Designing a nanobody against a PRC-barrel protein

The target is a PRC-barrel domain-containing protein from Pseudomonadota. Its site combines short helical stretches with neighboring loops, including one near the C-terminus. All structures and binding effects here are computed, not measured in a laboratory.

Target sequence: MSDMARENHGDLIASDRVEGTTVYNRQGERLGHISNFMVDKRSGQVRYAVLSFGGFLGMGSDHYPLPWSMLNYDTEKGGYVVDLAKDILDQAPRHLPDERPDYDDAYGRSVFHYYGLIYPW

Starting nanobody: QVQLQESGGGLVQAGGSLRLSCAASGRTSGLVSMGWFRQAPGKEREFVAAVSLLTGETYYADSVKGRFTISRDNAKNTVFLQMNSLKPEDTAVYYCAGRFPSRSDSYLFYFDYWGKGTQVTVSS

Modelled complex:
């Protein structure tokens, strides 16, 4: 796969280039990686980036839906940065990778409100 | 424990402007949003504006859209409310509020910390 991650000047990025991308906290520590997106079927808008965080050597990690607006791409790190204090993920909405809940409006409100955001849909 | 200190209230003529400030101190690292509510005498407290400390996204009550602007200075844990085109119906005590992470379905009713309030009076 050709590596274009150095710089993306267009308005679009391929979804397979975002999956697996490392996520860092504000201090530059690695939290985990993007597992997948949750995309609105009608509008095509990405609602969530799903963070794979926790565990050891691929065991015990959970999926943490993050409202997409929380992620900022950092070209020097080649990954996303989230502005999260150390403890915020401790009680955050999460699920096992193979036990995905319905991402209905009630679940979405709980996720967005957890991060101090109003659920727009 | 978080403490919120408002400033900038006062008396202003209709059509005028005021800028409110709210400084947060104490254990502020867990705050995810800050905002402003107001309460006129004999009325229930109502939402005015909020800003996410994680994304910078802003939210406004319909009654103030286009006239009020919320902003933040994360370096000092301070939020501001710029109030333009003030009307007599904006007269109220304005409270700064802070929200920690919560899994509640209701955004507006789960602010955990509140300032003492600052009076804004808009004369006709």
């Amino acid at each position: 796969m050709s590596d274009m991650a150095r710089e993306n000047h267009g308005d679009l990025i391929a979804s397979d280039r975002v999956e697996g991308t490392t996520v860092y906290n504000r201090q530059g520590e690695r939290l985990g990686h993007i597992s997948n997106f949750m995309v609105d079927k009608r509008s095509g808008q990405v609602r969530y980036a799903v963070l794979s965080f926790g565990g050891f050597l691929g065991m015990g990690s959970d999926h943490y839906p993050l409202p997409w607006s929380m992620l900022n791409y950092d070209t020097e790190k080649g990954g996303y940065v989230v502005d999260l204090a150390k403890d915020i993920l401790d009680q955050a909405p999460r699920h096992l990778p193979d036990e995905r809940p319905d991402y209905d409006d009630a679940y979405g409100r709980s996720v967005f409100h957890y991060y101090g955001l109003i659920y727009p849909w | 424990q978080v403490q919120l200190q408002e400033s900038g209230g006062g008396l202003v003529q209709a059509g005028g402007s005021l800028r409110l400030s709210c400084a947060a101190s104490g254990r502020t690292s867990g705050l995810v949003s800050m905002g402003w509510f107001r309460q006129a005498p004999g009325k229930e407290r109502e939402f005015v504006a909020a800003v996410s400390l994680l994304t910078g996204e802003t939210y406004y009550a319909d009654s103030v859209k286009g006239r009020f602007t919320i902003s933040r200075d994360n370096a000092k844990n301070t939020v501001f409310l710029q109030m333009n085109s003030l009307k007599p119906e904006d007269t109220a005590v304005y409270y700064c509020a802070g929200r920690f992470p919560s899994r509640s379905d209701s955004y507006l009713f789960y602010f955990d910390y509140w300032g003492k309030g600052t009076q804004v009076t808009v004369s006709s």

Numbering runs sequentially along each chain, without an antibody scheme. At the start, the nanobody's CDR3 lies along target H113 to I118 and reaches I88 and P93. CDR2 covers a patch that includes target M70, L84, Y115 and L117, while CDR1 meets target Y115 and G116.

The first variant is S33L+S102Y+Y107L. Binder S33 grazes target G116, S102 shares a backbone hydrogen bond with target Y114, and Y107 lies against target H113 and G116 to I118. With these substitutions, predicted affinity holds about steady, and the starting design stays. The S102 bond and Y107 contacts disappear, but binder L108 settles onto target G116 and L117, perhaps compensating.

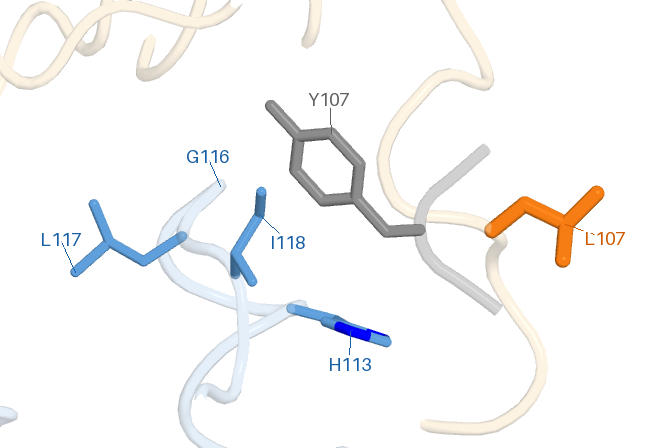
Y107L beside target H113 and G116 to I118, with the old side chain gray, the new one orange and target residues blue. In every panel, a dashed line is a polar contact in that particular model; a bond that most other predictions lack is treated as absent in the text.

F100L+Y110E changes two CDR3 residues with no steady target contact. The verdict is improved predicted binding, making this the best design so far. Neither new residue makes steady contact either, so the contacts do not explain the gain.

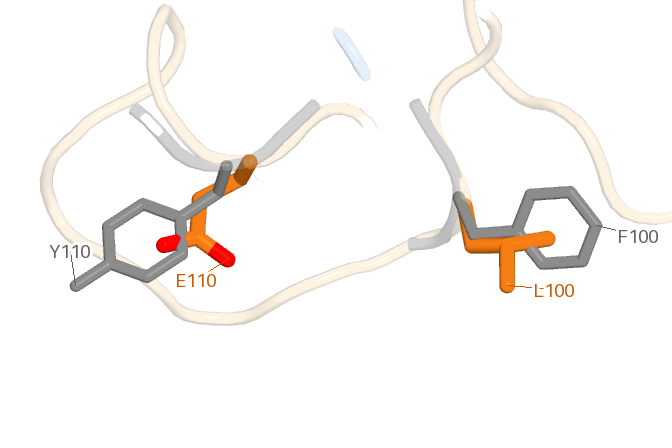
F100L+Y110E, with no target residue near enough to draw.

In G30I+S33T+S52N, the old residues only brush the target: G30 at I88, S33 at G116, and S52 at Y115 to L117. Predicted affinity comes out ahead of the best design so far, and all three are kept. N52 hydrogen-bonds to the backbone of target Y115 and G116 and rests on L117, while binder R27 gains a salt bridge to target D87. The longer amide plausibly reaches backbone that serine cannot, though its effect is not isolated.

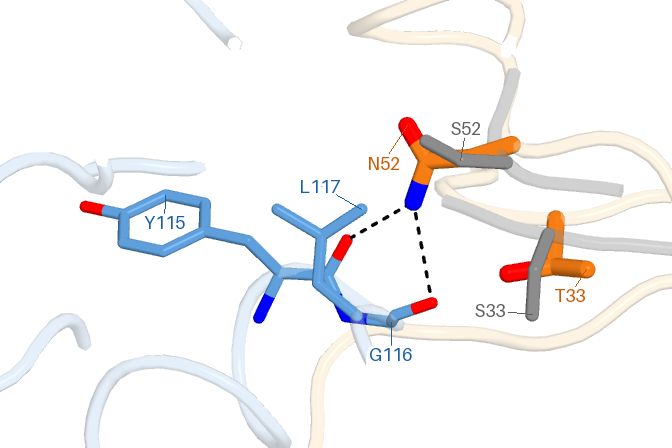
S52N+S33T beside target Y115, G116 and L117.

Next is L54N+S102R+R103I. Binder L54 sits against target M70, L84 and Y115, S102 now skims target H113 and Y114, and R103 contacts target Y114 and bonds to the backbone of Q91 and A92. The variant is predicted to underperform the best design so far by a wide margin and is dropped. No reliable pose emerges, but a polar asparagine in a greasy patch is one possible cause.

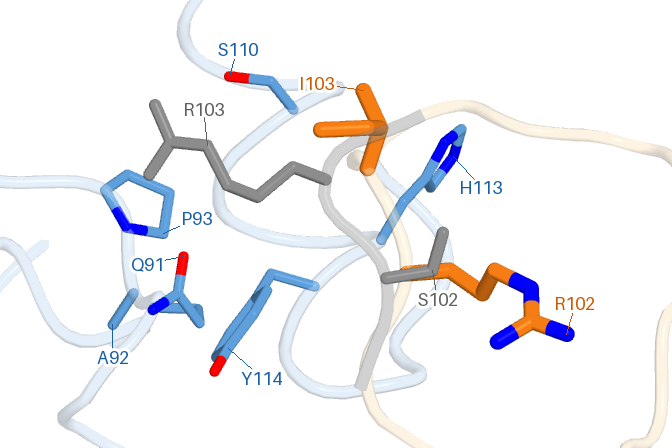
R103I+S102R laid onto the earlier pose, near target Q91 to P93, H113 and Y114.

S29F+P101I replaces a serine at the edge of target A85, D87 and I88 and a proline nestled against target I88 and Y114. With the pair introduced, predicted affinity falls sharply, and neither is kept. The binder cannot be placed confidently, so crowding by the larger side chains is only a guess.

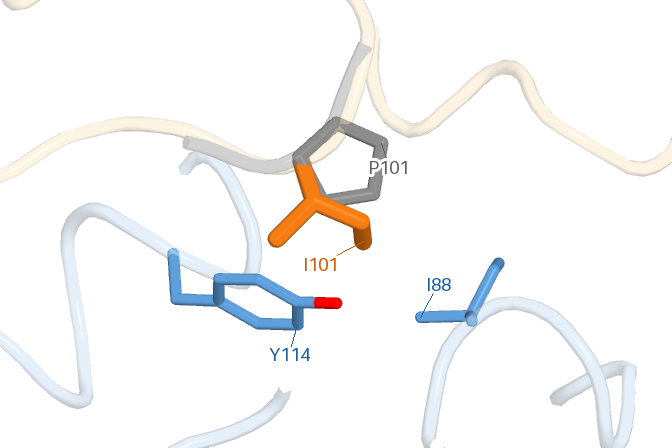
P101I laid onto the earlier pose, beside target I88 and Y114.

R103L+D105K exchanges the arginine bonded to target Q91 and A92 and an aspartate with no steady contact. The computed verdict is improved binding, and both carry forward. L103 lies against target P93 and Y114, while K105 grazes target H113. Leucine may suit those two rings, although the charge reversal at 105 could also contribute.

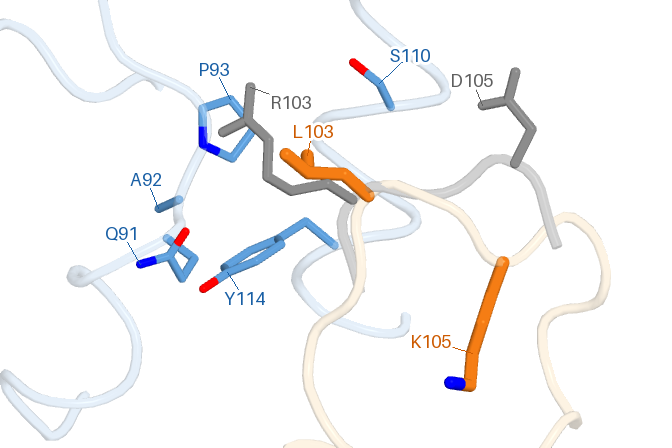
R103L+D105K near target Q91, A92, P93, S110 and Y114.

L54Y+P101M alters the leucine on target M70, L84 and Y115 and the proline on target I88 and Y114. Its predicted affinity comes out far behind the best design so far, which stays. There is no dependable pose to inspect, but both spots may have little spare room.

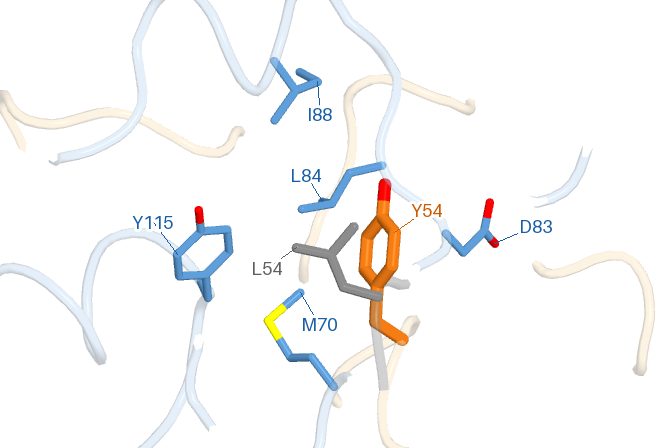
L54Y among target M70, D83, L84, I88 and Y115.

T33I+L103P changes a threonine grazing target G116 and the leucine on target P93 and Y114. This binder is predicted to underperform and is set aside. I33 sits more firmly on target G116, but P103 loses target P93. That loss, or proline's constraint on the loop, may be responsible.

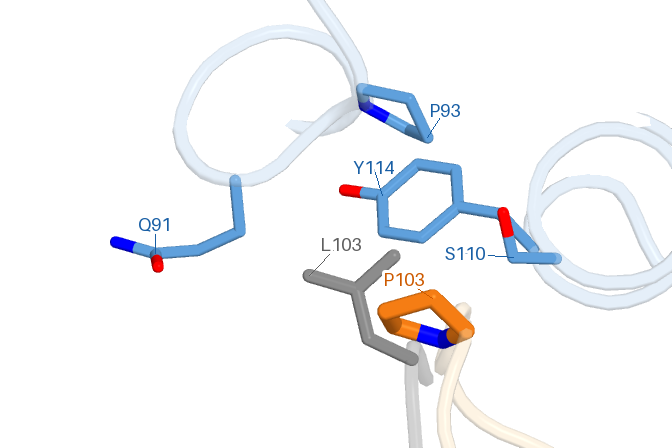
L103P near target Q91, P93, S110 and Y114.

In N52L+L53Y+L108V, the original asparagine bonds to target Y115 and G116, L53 brushes target D83, and L108 covers target G116 to I118. With these substitutions, modelled affinity falls, so none is kept. Y53 and V108 hold similar contacts, while L52 still meets target L117 but cannot make the side-chain hydrogen bonds, the likeliest cost.

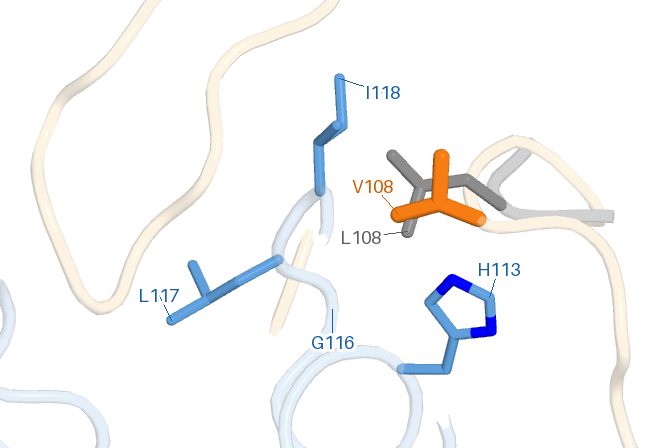
L108V beside target H113 and G116 to I118.

T55V+Y107S replaces a threonine against target S69, M70 and L117 and a tyrosine that by now has no steady contact. The verdict is essentially unchanged predicted binding, and the best design so far stands. V55 keeps the same neighbors, suggesting that shape matters more here than the hydroxyl.

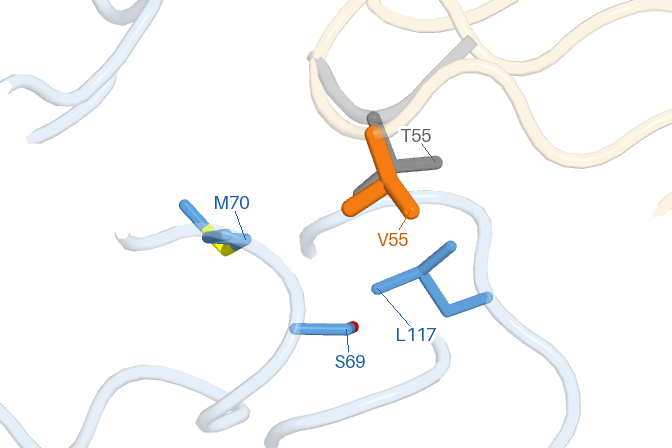
T55V beside target S69, M70 and L117.

L54Y+P101Q+K105G changes the leucine on the target's M70 patch, the proline on target I88 and Y114, and the lysine skimming target H113. Predicted affinity comes out far behind, and the variant is discarded. No trustworthy pose results, though the outcome again suggests that 54, 101 or both resist larger residues.

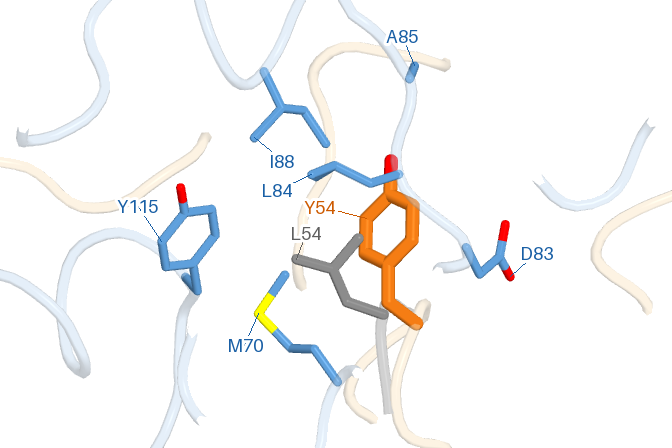
L54Y laid onto the earlier pose, near target M70, L84, I88 and Y115.

In I30F+V32A+T55N, the old I30 brushes target D87 and I88, V32 rests on target I88 and Y115, and T55 meets target S69, M70 and L117. The binder is predicted to underperform heavily and is dropped. F30 leans on target D87 and N55 bonds to target S69, but A32 hardly reaches target Y115, and binder R27 loses its salt bridge. Lost hydrophobic packing may outweigh the additions.

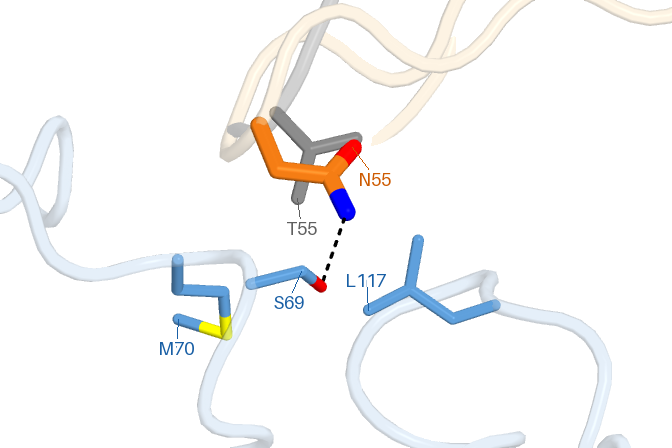
T55N beside target S69, M70 and L117.

N52G+S102R swaps the asparagine bonded to target Y115 and G116 and the serine near target H113 and Y114. With both introduced, predicted affinity falls steeply, and neither carries forward. G52 has no steady contact, and R102 only skims the target helix. Losing the amide probably hurts, but both variants containing S102R fare poorly, so it may share the blame.

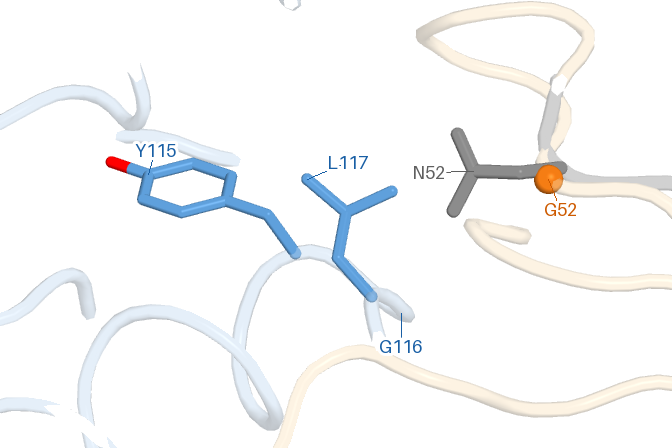
N52G beside target Y115, G116 and L117.

I30L+Y59V changes an isoleucine grazing target D87 and I88 and a tyrosine lying on target I118. The predicted verdict is roughly unchanged binding, so the pair is not adopted. L30 packs more closely and binder E57 bonds to target S69, while V59 scarcely reaches target I118 and binder R27 loses its bridge. Gains and losses may cancel.

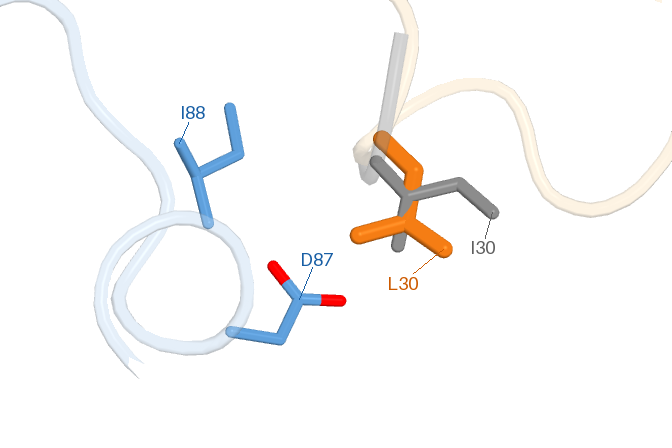
I30L beside target D87 and I88.

I30G+E110D replaces that same lightly touching isoleucine and a glutamate without steady contact. Computed affinity comes out about even, leaving the best design so far in place. Contacts are similar, which suggests that G30I contributed little to the earlier gain.

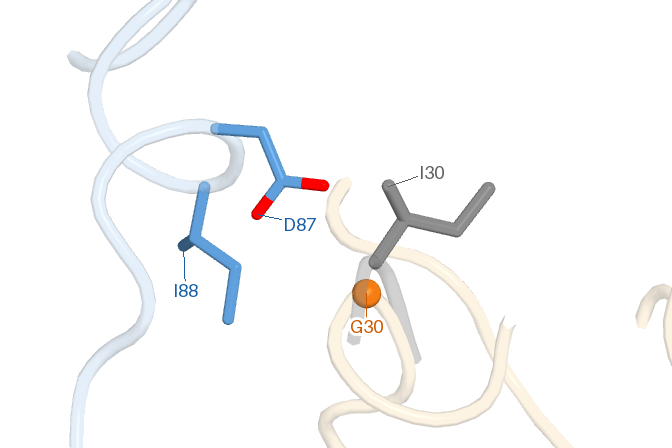
I30G beside target D87 and I88.

P101A+S106T+L108P alters the proline on target I88 and Y114, a serine with no steady contact, and the leucine over target G116 to I118. The binder is predicted to perform like the best design so far, which is retained. A101 keeps only target Y114, but the T106 backbone bonds to target H113, and P108 adds that histidine to its contacts. A small residue at 101 seems tolerable, at least in this company.

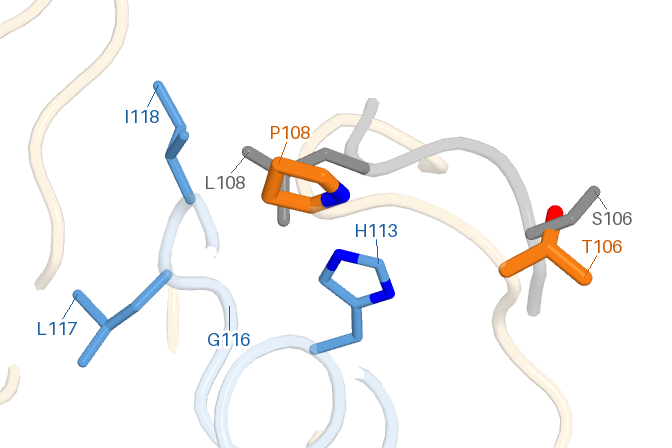
L108P+S106T beside target H113 and G116 to I118.

I30L+V32I+L54F changes the isoleucine near target D87, the valine on target I88 and Y115, and the leucine on target M70, L84 and Y115. With these introduced, predicted affinity falls a long way, and the variant is rejected. F54 additionally reaches target D83 and I88, while I32 loses target I88. Since I30L was tolerated earlier, extra bulk at 32 or 54 is the likelier cause.

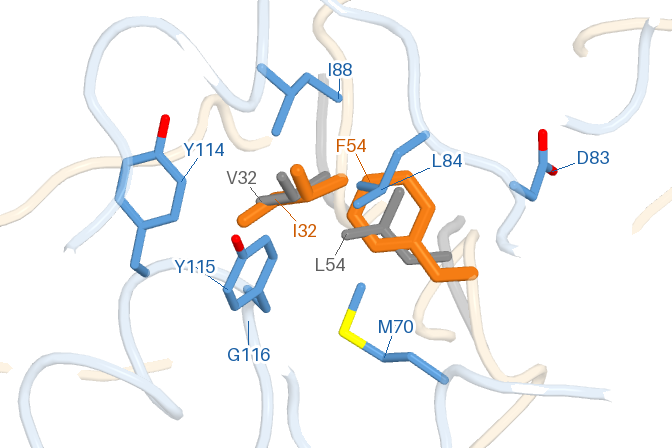
L54F+V32I among target M70, D83, L84, I88 and Y114 to G116.

The overall best design carries G30I+S33T+S52N+F100L+R103L+D105K+Y110E. It is predicted to bind far better than the start, with a confidently modelled interface.

Final sequence: QVQLQESGGGLVQAGGSLRLSCAASGRTSILVTMGWFRQAPGKEREFVAAVNLLTGETYYADSVKGRFTISRDNAKNTVFLQMNSLKPEDTAVYYCAGRLPSLSKSYLFEFDYWGKGTQVTVSS

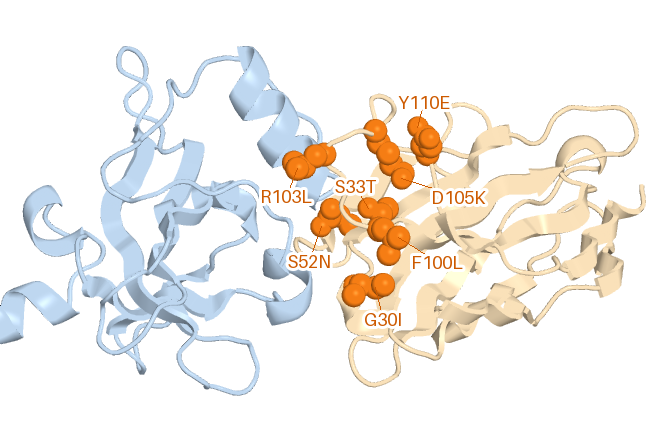
The final complex, with the target pale blue, the binder pale orange and side chains that differ from the start as orange spheres.

The predictions favor compact side chains on this target's hydrophobic patches: binder V32 on target I88 and Y115, L54 on target M70, L84 and Y115, and threonine or valine at 55 beside target M70 and L117. In CDR3, they favor proline or perhaps alanine at 101 against target Y114, leucine at 103 on target P93 and Y114, and a nonpolar residue at 108 over target G116 to I118.

The favored polar anchor is binder N52, bonded to the backbone of target Y115 and G116. Binder R27 and S29 also engage target D87, and framework R72 pairs with target D83, though the R27 bridge appears dispensable. Binder positions 30, 59 and 107 look forgiving. With the caution that every substitution came with others, the predictions argue against removing the amide at 52, resizing V32, making 54 polar or aromatic, and enlarging 101.